Mutations in a minibinder against an SRPBCC family protein

The target is an SRPBCC family protein from Halobacteria.

Target sequence: MSLPGTIDTTVYRGLRDVLERQPEITTVTYEPDSIVKRSLRATVAADRVRPSTGPADPTLDVEWRFRGDEQFYRIHYADPNTGFNCGYHRDADHPDLGPVHFQYQVPDASDTHHEASSFDPTIPTEILWIALEELFERRIRELLG

Starting binder: SIEYYRRRLRRLQRRYKRVGAIVDAAFLARVNGGGGDPRVIAAALAGLDAHNDVLAPVYRTKRIIRRLQ

This is the structural model for those sequences.
């Protein structure tokens, strides 16, 4: 399930800065490491997310790649306390939903739901700002609440 | 008051629009083939830094407004 294209380390520096500015996020690391930089992983403070499910800290994974002027990404939240996970994906996996979709798996469910989505901006850091507001202020609250 | 934050958001969005036009040009130049040139790389980094500096207060203000509603 690799995203098409190649990473851009300049863009990842900008995306890391976005993550580090979020009040819900405590740490941000590169996965698997700072040399390979396949993705960014943020640790989300369990007591700063609504609703709180604790005690384990959720994760937010961000992967971004480019092929020419086309971009592909995954912005995905996972809560180990409940098995809840959701995210915005621009990948080749669901062409019938368009280029971007939102997917989620509610607690204790075995199946994943997908719905069409879109972002107006093209700059990766701005897309991430929008996606994080949608996740923390709406999607997580609606799906877990 | 919610109206104070709405006025603040409009000011911040105007600032963001001015910076965004510059960042768009630098970003497109990098992804369209300028990736090896140190000057293009430096401009892209400076642009993304400047863009995040104007976006952060925009999104912080938007979250405040959303919670007041």
């Amino acid at each position: 399930m690799s995203l098409p294209g190649t990473i851009d380390t300049t863009v990842y520096r900008g995306l890391r800065d976005v993550l580090e500015r979020q009040p819900e996020i405590t740490t941000v690391t590169y996965e698997p490491d700072s040399i390979v930089k396949r993705s960014l992983r943020a640790t989300v403070a369990a007591d700063r997310v609504r609703p709180s499910t604790g005690p384990a800290d959720p994760t937010l994974d961000v992967e971004w790649r480019f092929r020419g002027d086309e971009q592909f990404y995954r912005i995905h939240y996972a809560d180990p306390n409940t098995g809840f996970n959701c995210g915005y994906h621009r990948d080749a996996d669901h062409p019938d939903l368009g280029p971007v979709h939102f997917q989620y798996q509610v607690p204790d469910a075995s199946d994943t739901h997908h719905e069409a989505s879109s972002f107006d901006p093209t700059i990766p850091t701005e897309i991430l700002w929008i996606a994080l507001e949608e996740l923390f202020e709406r999607r997580i609250r609606e799906l877990l609440g | 008051s919610i109206e104070y934050y709405r006025r603040r958001l409009r000011r911040l969005q105007r600032r963001y629009k001015r910076v965004g036009a510059i960042v768009d040009a630098a970003f497109l130049a990098r992804v369209n083939g300028g990736g090896g040139d140190p000057r293009v790389i430096a401009a892209a980094l400076a642009g993304l830094d400047a863009h995040n500096d104007v976006l952060a207060p925009v999104y912080r203000t938007k979250r405040i407004i959303r919670r007041l509603q």

Structures and outcomes alike are computed rather than measured, with each mutation judged by how a model rates the predicted interface.

The first mutant carries Tyr59→Val and Arg66→His, both in the binder's second helix, and scores below the starting design, which remains the parent. Tyr59 lies against Trp129, Ile130 and Glu133 on a target helix, and the shorter valine no longer reaches Ile130. Histidine at 66 still rests on target Glu137 but gives up the arginine's salt bridges to Glu133 and Glu134. Either loss could account for the drop.

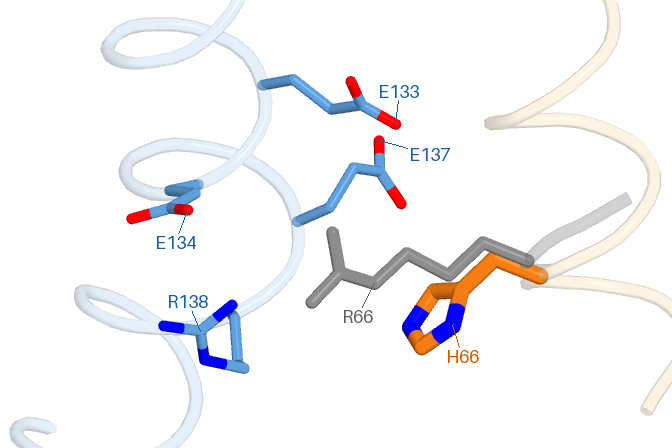
Binder Arg66→His beside target Glu133, Glu134, Glu137 and Arg138, with the old side chain gray, the new one orange and the target's residues blue. Here and below, any dashes link polar atoms that lie close in one sampled model; the description keeps to bonds found in a majority of the models.

With Ala44→Glu and Leu55→Val, again in the second helix, the modelled interface deteriorates sharply. The glutamate settles against target Thr10, which alanine only grazes. Leu55 spans target Glu126 and Trp129, whereas valine keeps only the tryptophan. Among other shifts, binder Asn52 loses its hydrogen bond to the backbone of target Gly14. A short, branched side chain at 55 may seat the helix less well, though its effect cannot be separated from that of Glu44.

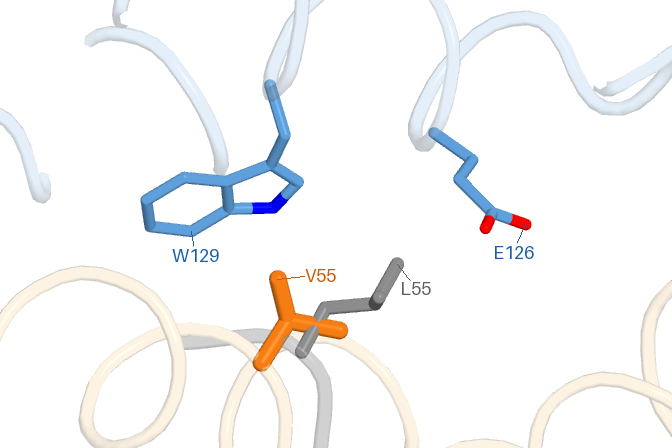
Binder Leu55→Val with target Glu126 and Trp129.

Pairing His51→Lys with Tyr59→Ile is predicted to diminish binding greatly. In the parent, these second-helix rings both cover hydrophobic parts of the target, His51 at Ile123 and Tyr59 at Trp129 and Ile130. The mutant cannot be placed reliably on the target, so there are no new contacts to interpret and no way to divide the blame.

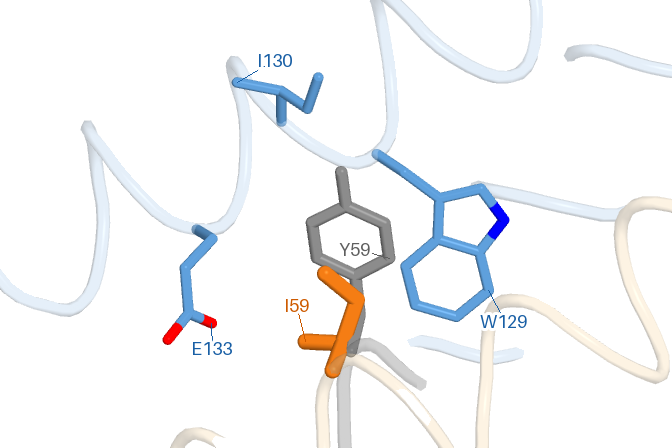
Binder Tyr59→Ile with target Trp129, Ile130 and Glu133.

The mutant with Asn52→Thr and Lys62→His scores below the parent. From the middle of the second helix, Asn52 hydrogen-bonds to the target's Gly14 backbone, Asp17 and Trp129, while threonine merely leans on Asp17. Further along, His62 replaces a salt bridge to target Glu133 with a hydrogen bond. Both changes plausibly cost something, and new contacts elsewhere, such as binder Val31 on target Phe66, do not make up for them.

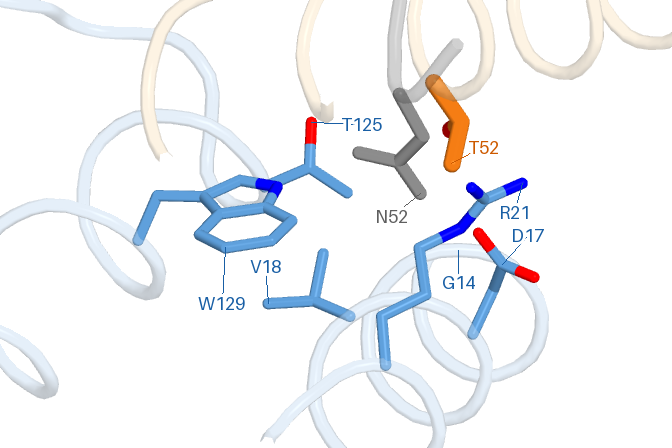
Binder Asn52→Thr among target Gly14, Asp17, Arg21 and Trp129.

In the first helix, Val23→Ala and Phe27→Tyr together improve the modelled interface, and this mutant becomes the parent. Residue 23 only brushes target Ile123 in either form. The ring at 27 keeps its contact with target Pro124 and, as tyrosine, also covers Ile123. The salt bridges rearrange too: binder Asp49 gains one to target Arg13, and binder Arg63 replaces Lys62 as a partner of target Glu133. The broader packing at 27 is an attractive explanation, but neither mutation is tested alone.

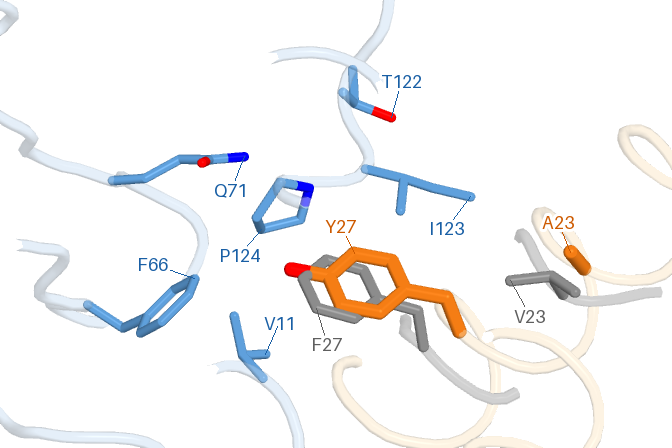
Binder Phe27→Tyr and Val23→Ala near target Val11, Phe66, Ile123 and Pro124.

Tyr27→Leu, made on this new parent, is predicted to diminish binding. Leucine holds on to target Pro124 but lets go of Ile123. Hydrophobicity alone therefore seems insufficient here, and the longer, flat ring is probably better shaped to lie across both residues.

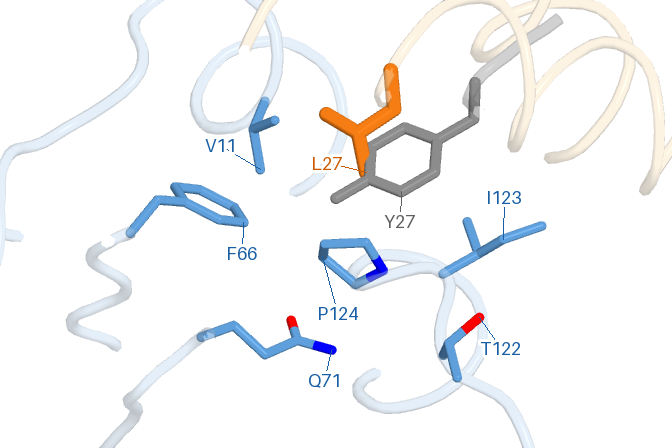
Binder Tyr27→Leu near target Phe66, Gln71, Ile123 and Pro124.

Combining Tyr27→Ala with Ala56→Leu gives a mutant that scores far below the parent. Alanine at 27 makes no lasting contact, abandoning target Ile123 and Pro124. On the second helix, Leu56 keeps the contact with target Trp129 and adds Arg21, while binder Asp49 and Arg63 lose their bridges to target Arg13 and Glu133. Removing the ring is a likely cost, given the leucine result at 27, but the extra bulk at 56 may contribute.

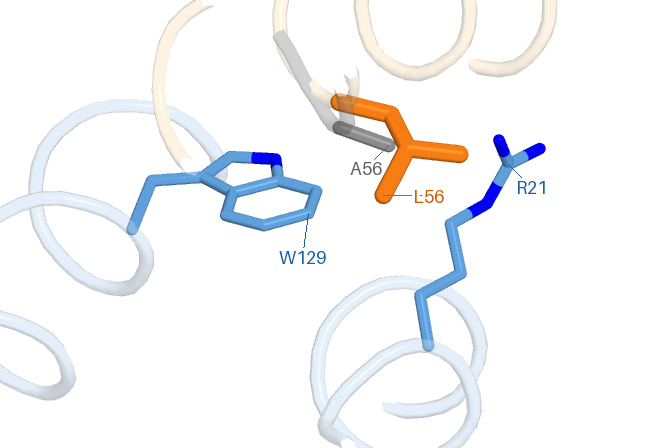
Binder Ala56→Leu with target Arg21 and Trp129.

The modelled interface deteriorates with Tyr59→Gln. Glutamine still touches target Trp129 and forms a hydrogen bond to Glu133, but it loses Ile130, and binder Arg63 no longer bridges to that glutamate. As with valine at this position, the missing contact is the isoleucine. A polar bond appears to be a poor exchange for a ring covering this hydrophobic patch.

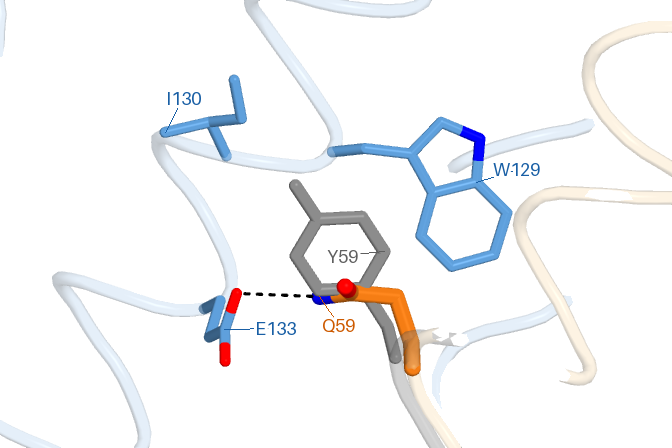
Binder Tyr59→Gln with target Trp129, Ile130 and Glu133.

Tyr59→Phe is predicted to boost binding and is carried forward. Phenylalanine sits on the same target residues as tyrosine, namely Trp129, Ile130 and Glu133, and binder Lys62 takes back the Glu133 salt bridge from Arg63. Since the ring's contacts are unchanged, they do not explain the gain directly. One reasonable reading is that the hydroxyl pays a price for leaving water and gets little in return.

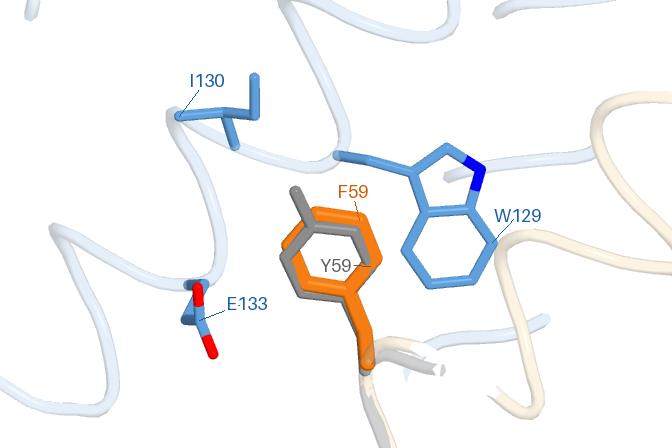
Binder Tyr59→Phe with target Trp129, Ile130 and Glu133.

Arg30→Val in the first helix, together with Leu45→Phe in the second, scores below the parent. Arg30 forms a salt bridge with target Asp8 and both hydrogen-bonds to and rests on Thr10, whereas valine scarcely reaches Asp8. Phe45 meets the same target residues as leucine, Thr10 and Arg13. Binder Tyr27 and Val31 pick up contacts with target Phe66, without rescuing the result. The lost polar contacts look costly, but the pair does not isolate them.

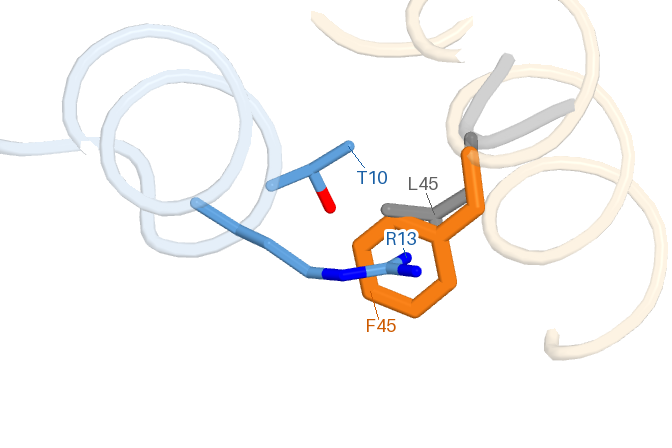
Binder Leu45→Phe with target Thr10 and Arg13.

When Asn52→Asp accompanies Phe59→Val, the modelled interface deteriorates severely. The prediction gives no dependable arrangement of the complex, so only the parent's contacts offer a guide. There, both residues engage target Trp129, one through a hydrogen bond and the other through ring packing, and this mutant alters both at once.

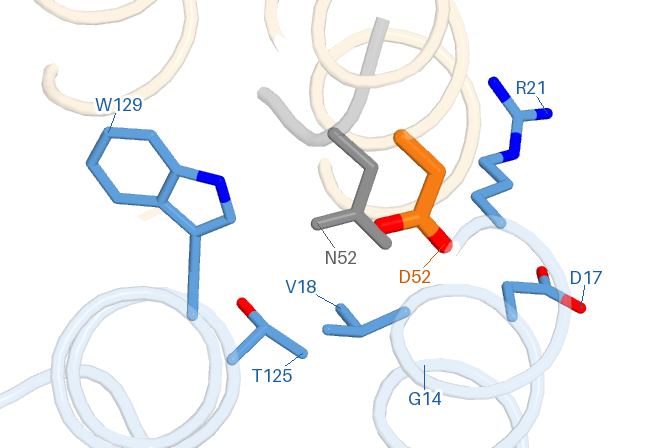
Binder Asn52→Asp among target Gly14, Asp17, Arg21 and Trp129.

Asn52→Asp alone also scores far below the parent. Aspartate keeps the hydrogen bond to target Trp129 but loses those to the Gly14 backbone and Asp17. This fits the chemistry: an amide both donates and accepts hydrogen bonds, while a carboxylate of almost the same shape only accepts them, and it brings negative charge toward Asp17. Taken with the threonine mutant, this suggests that the site needs both the reach and the donor group of asparagine.

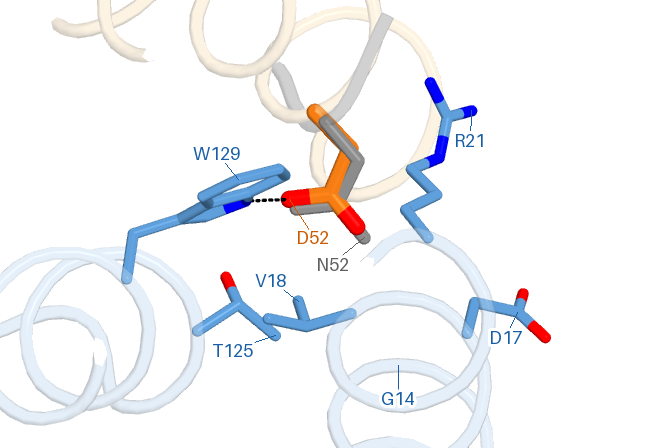
Binder Asn52→Asp with target Gly14, Asp17, Val18, Thr125 and Trp129.

One helical turn earlier, Asp49→Ser is predicted to diminish binding. Asp49 sits near target Asp17, an apparent repulsion that serine removes while only skimming Asp17 and Arg21. Further away, binder Arg66 loses its salt bridge to target Glu137. The local contacts do not readily explain the drop. Asp49 does pair with target Arg13 in some related models, so its charge may be more useful than the nearby acid suggests.

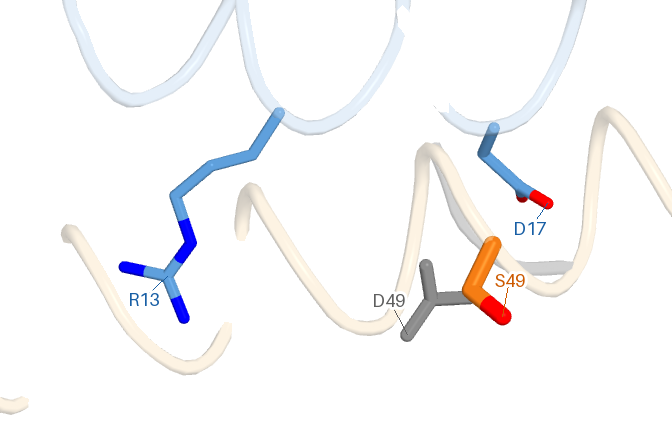
Binder Asp49→Ser with target Arg13 and Asp17.

With Leu45→Phe on its own, the modelled interface deteriorates. The ring contacts target Thr10 and Arg13 just as leucine does, and binder Arg30 loses its packing against Thr10. The larger side chain gains no new partner and may crowd this end of the site. It could thus explain at least part of the earlier result with Arg30→Val.

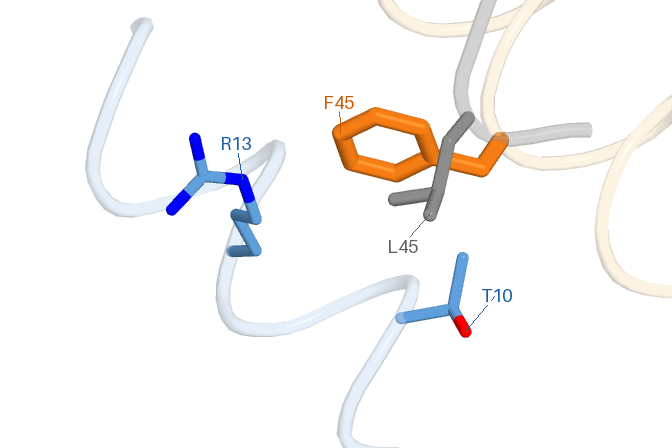
Binder Leu45→Phe beside target Thr10 and Arg13.

Asp24→Leu, in the first helix, scores above the parent and is kept. Aspartate lies against Ile123 in a target loop, and leucine retains that contact while extending to Thr122. The likely benefit is that a nonpolar side chain now meets the isoleucine, where before a charged group had to sit against a surface that could not satisfy it.

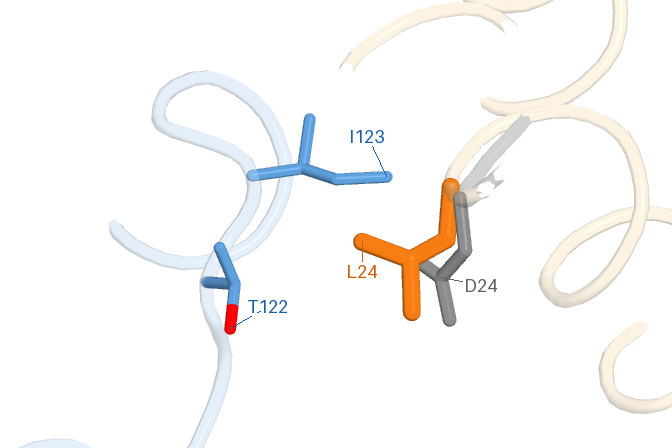
Binder Asp24→Leu with target Thr122 and Ile123.

Ala44→Leu, in the second helix, leaves predicted binding about the same, so the parent stands. Alanine has no consistent partner here, while leucine reaches target Thr10. Binder Tyr27 trades target Ile123 for Phe66 and a hydrogen bond to Gln71, binder Arg30 stops packing against Thr10, and the bridge from binder Lys62 to target Glu133 disappears. The gains and losses seem to cancel.

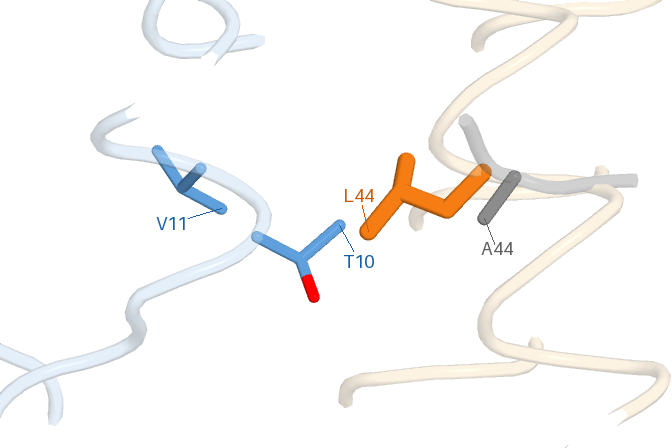
Binder Ala44→Leu with target Thr10 and Val11.

The best design of the series carries Val23→Ala, Asp24→Leu, Phe27→Tyr and Tyr59→Phe. It scores far above the starting binder, and its interface is predicted with confidence.

Final binder: SIEYYRRRLRRLQRRYKRVGAIALAAYLARVNGGGGDPRVIAAALAGLDAHNDVLAPVFRTKRIIRRLQ

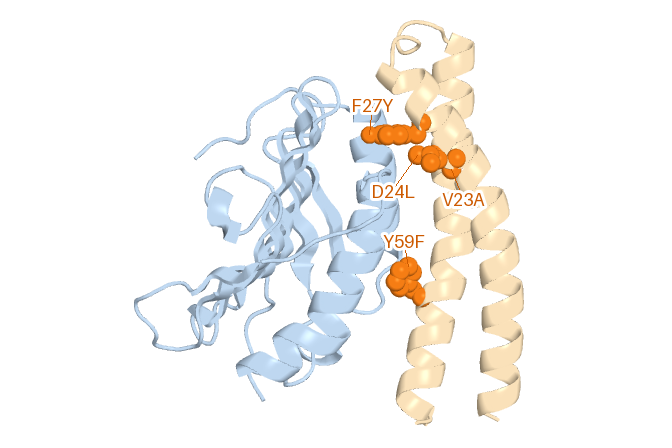
The whole final complex, with the target pale blue, the binder pale orange and the side chains that differ from the start as orange spheres.

The predictions favor a binder whose second helix gathers around target Trp129. The clearest preference is for asparagine at binder position 52, linking that tryptophan with target Gly14 and Asp17. Position 59 does best with an aromatic ring that also reaches target Ile130, phenylalanine ahead of tyrosine. Binder Leu55 and Ala56 complete this patch, although they were changed only alongside other residues. On the first helix, the models prefer leucine at 24 and tyrosine at 27, covering the target from Thr122 to Pro124.

Around this core, the favored design keeps binder Leu45 on target Thr10 and Arg13, and matches charges: binder Arg30 with target Asp8, binder Asp49 and Asp53 with target Arg13 and Arg21, and binder Lys62, Arg63, Arg66 and Arg67 with the acidic patch at target Glu133 and Glu137. The predictions argue against a carboxylate at 52, smaller nonaromatic side chains at 27 or 59, phenylalanine at 45 and serine at 49, and they show no reward for adding a leucine at 44.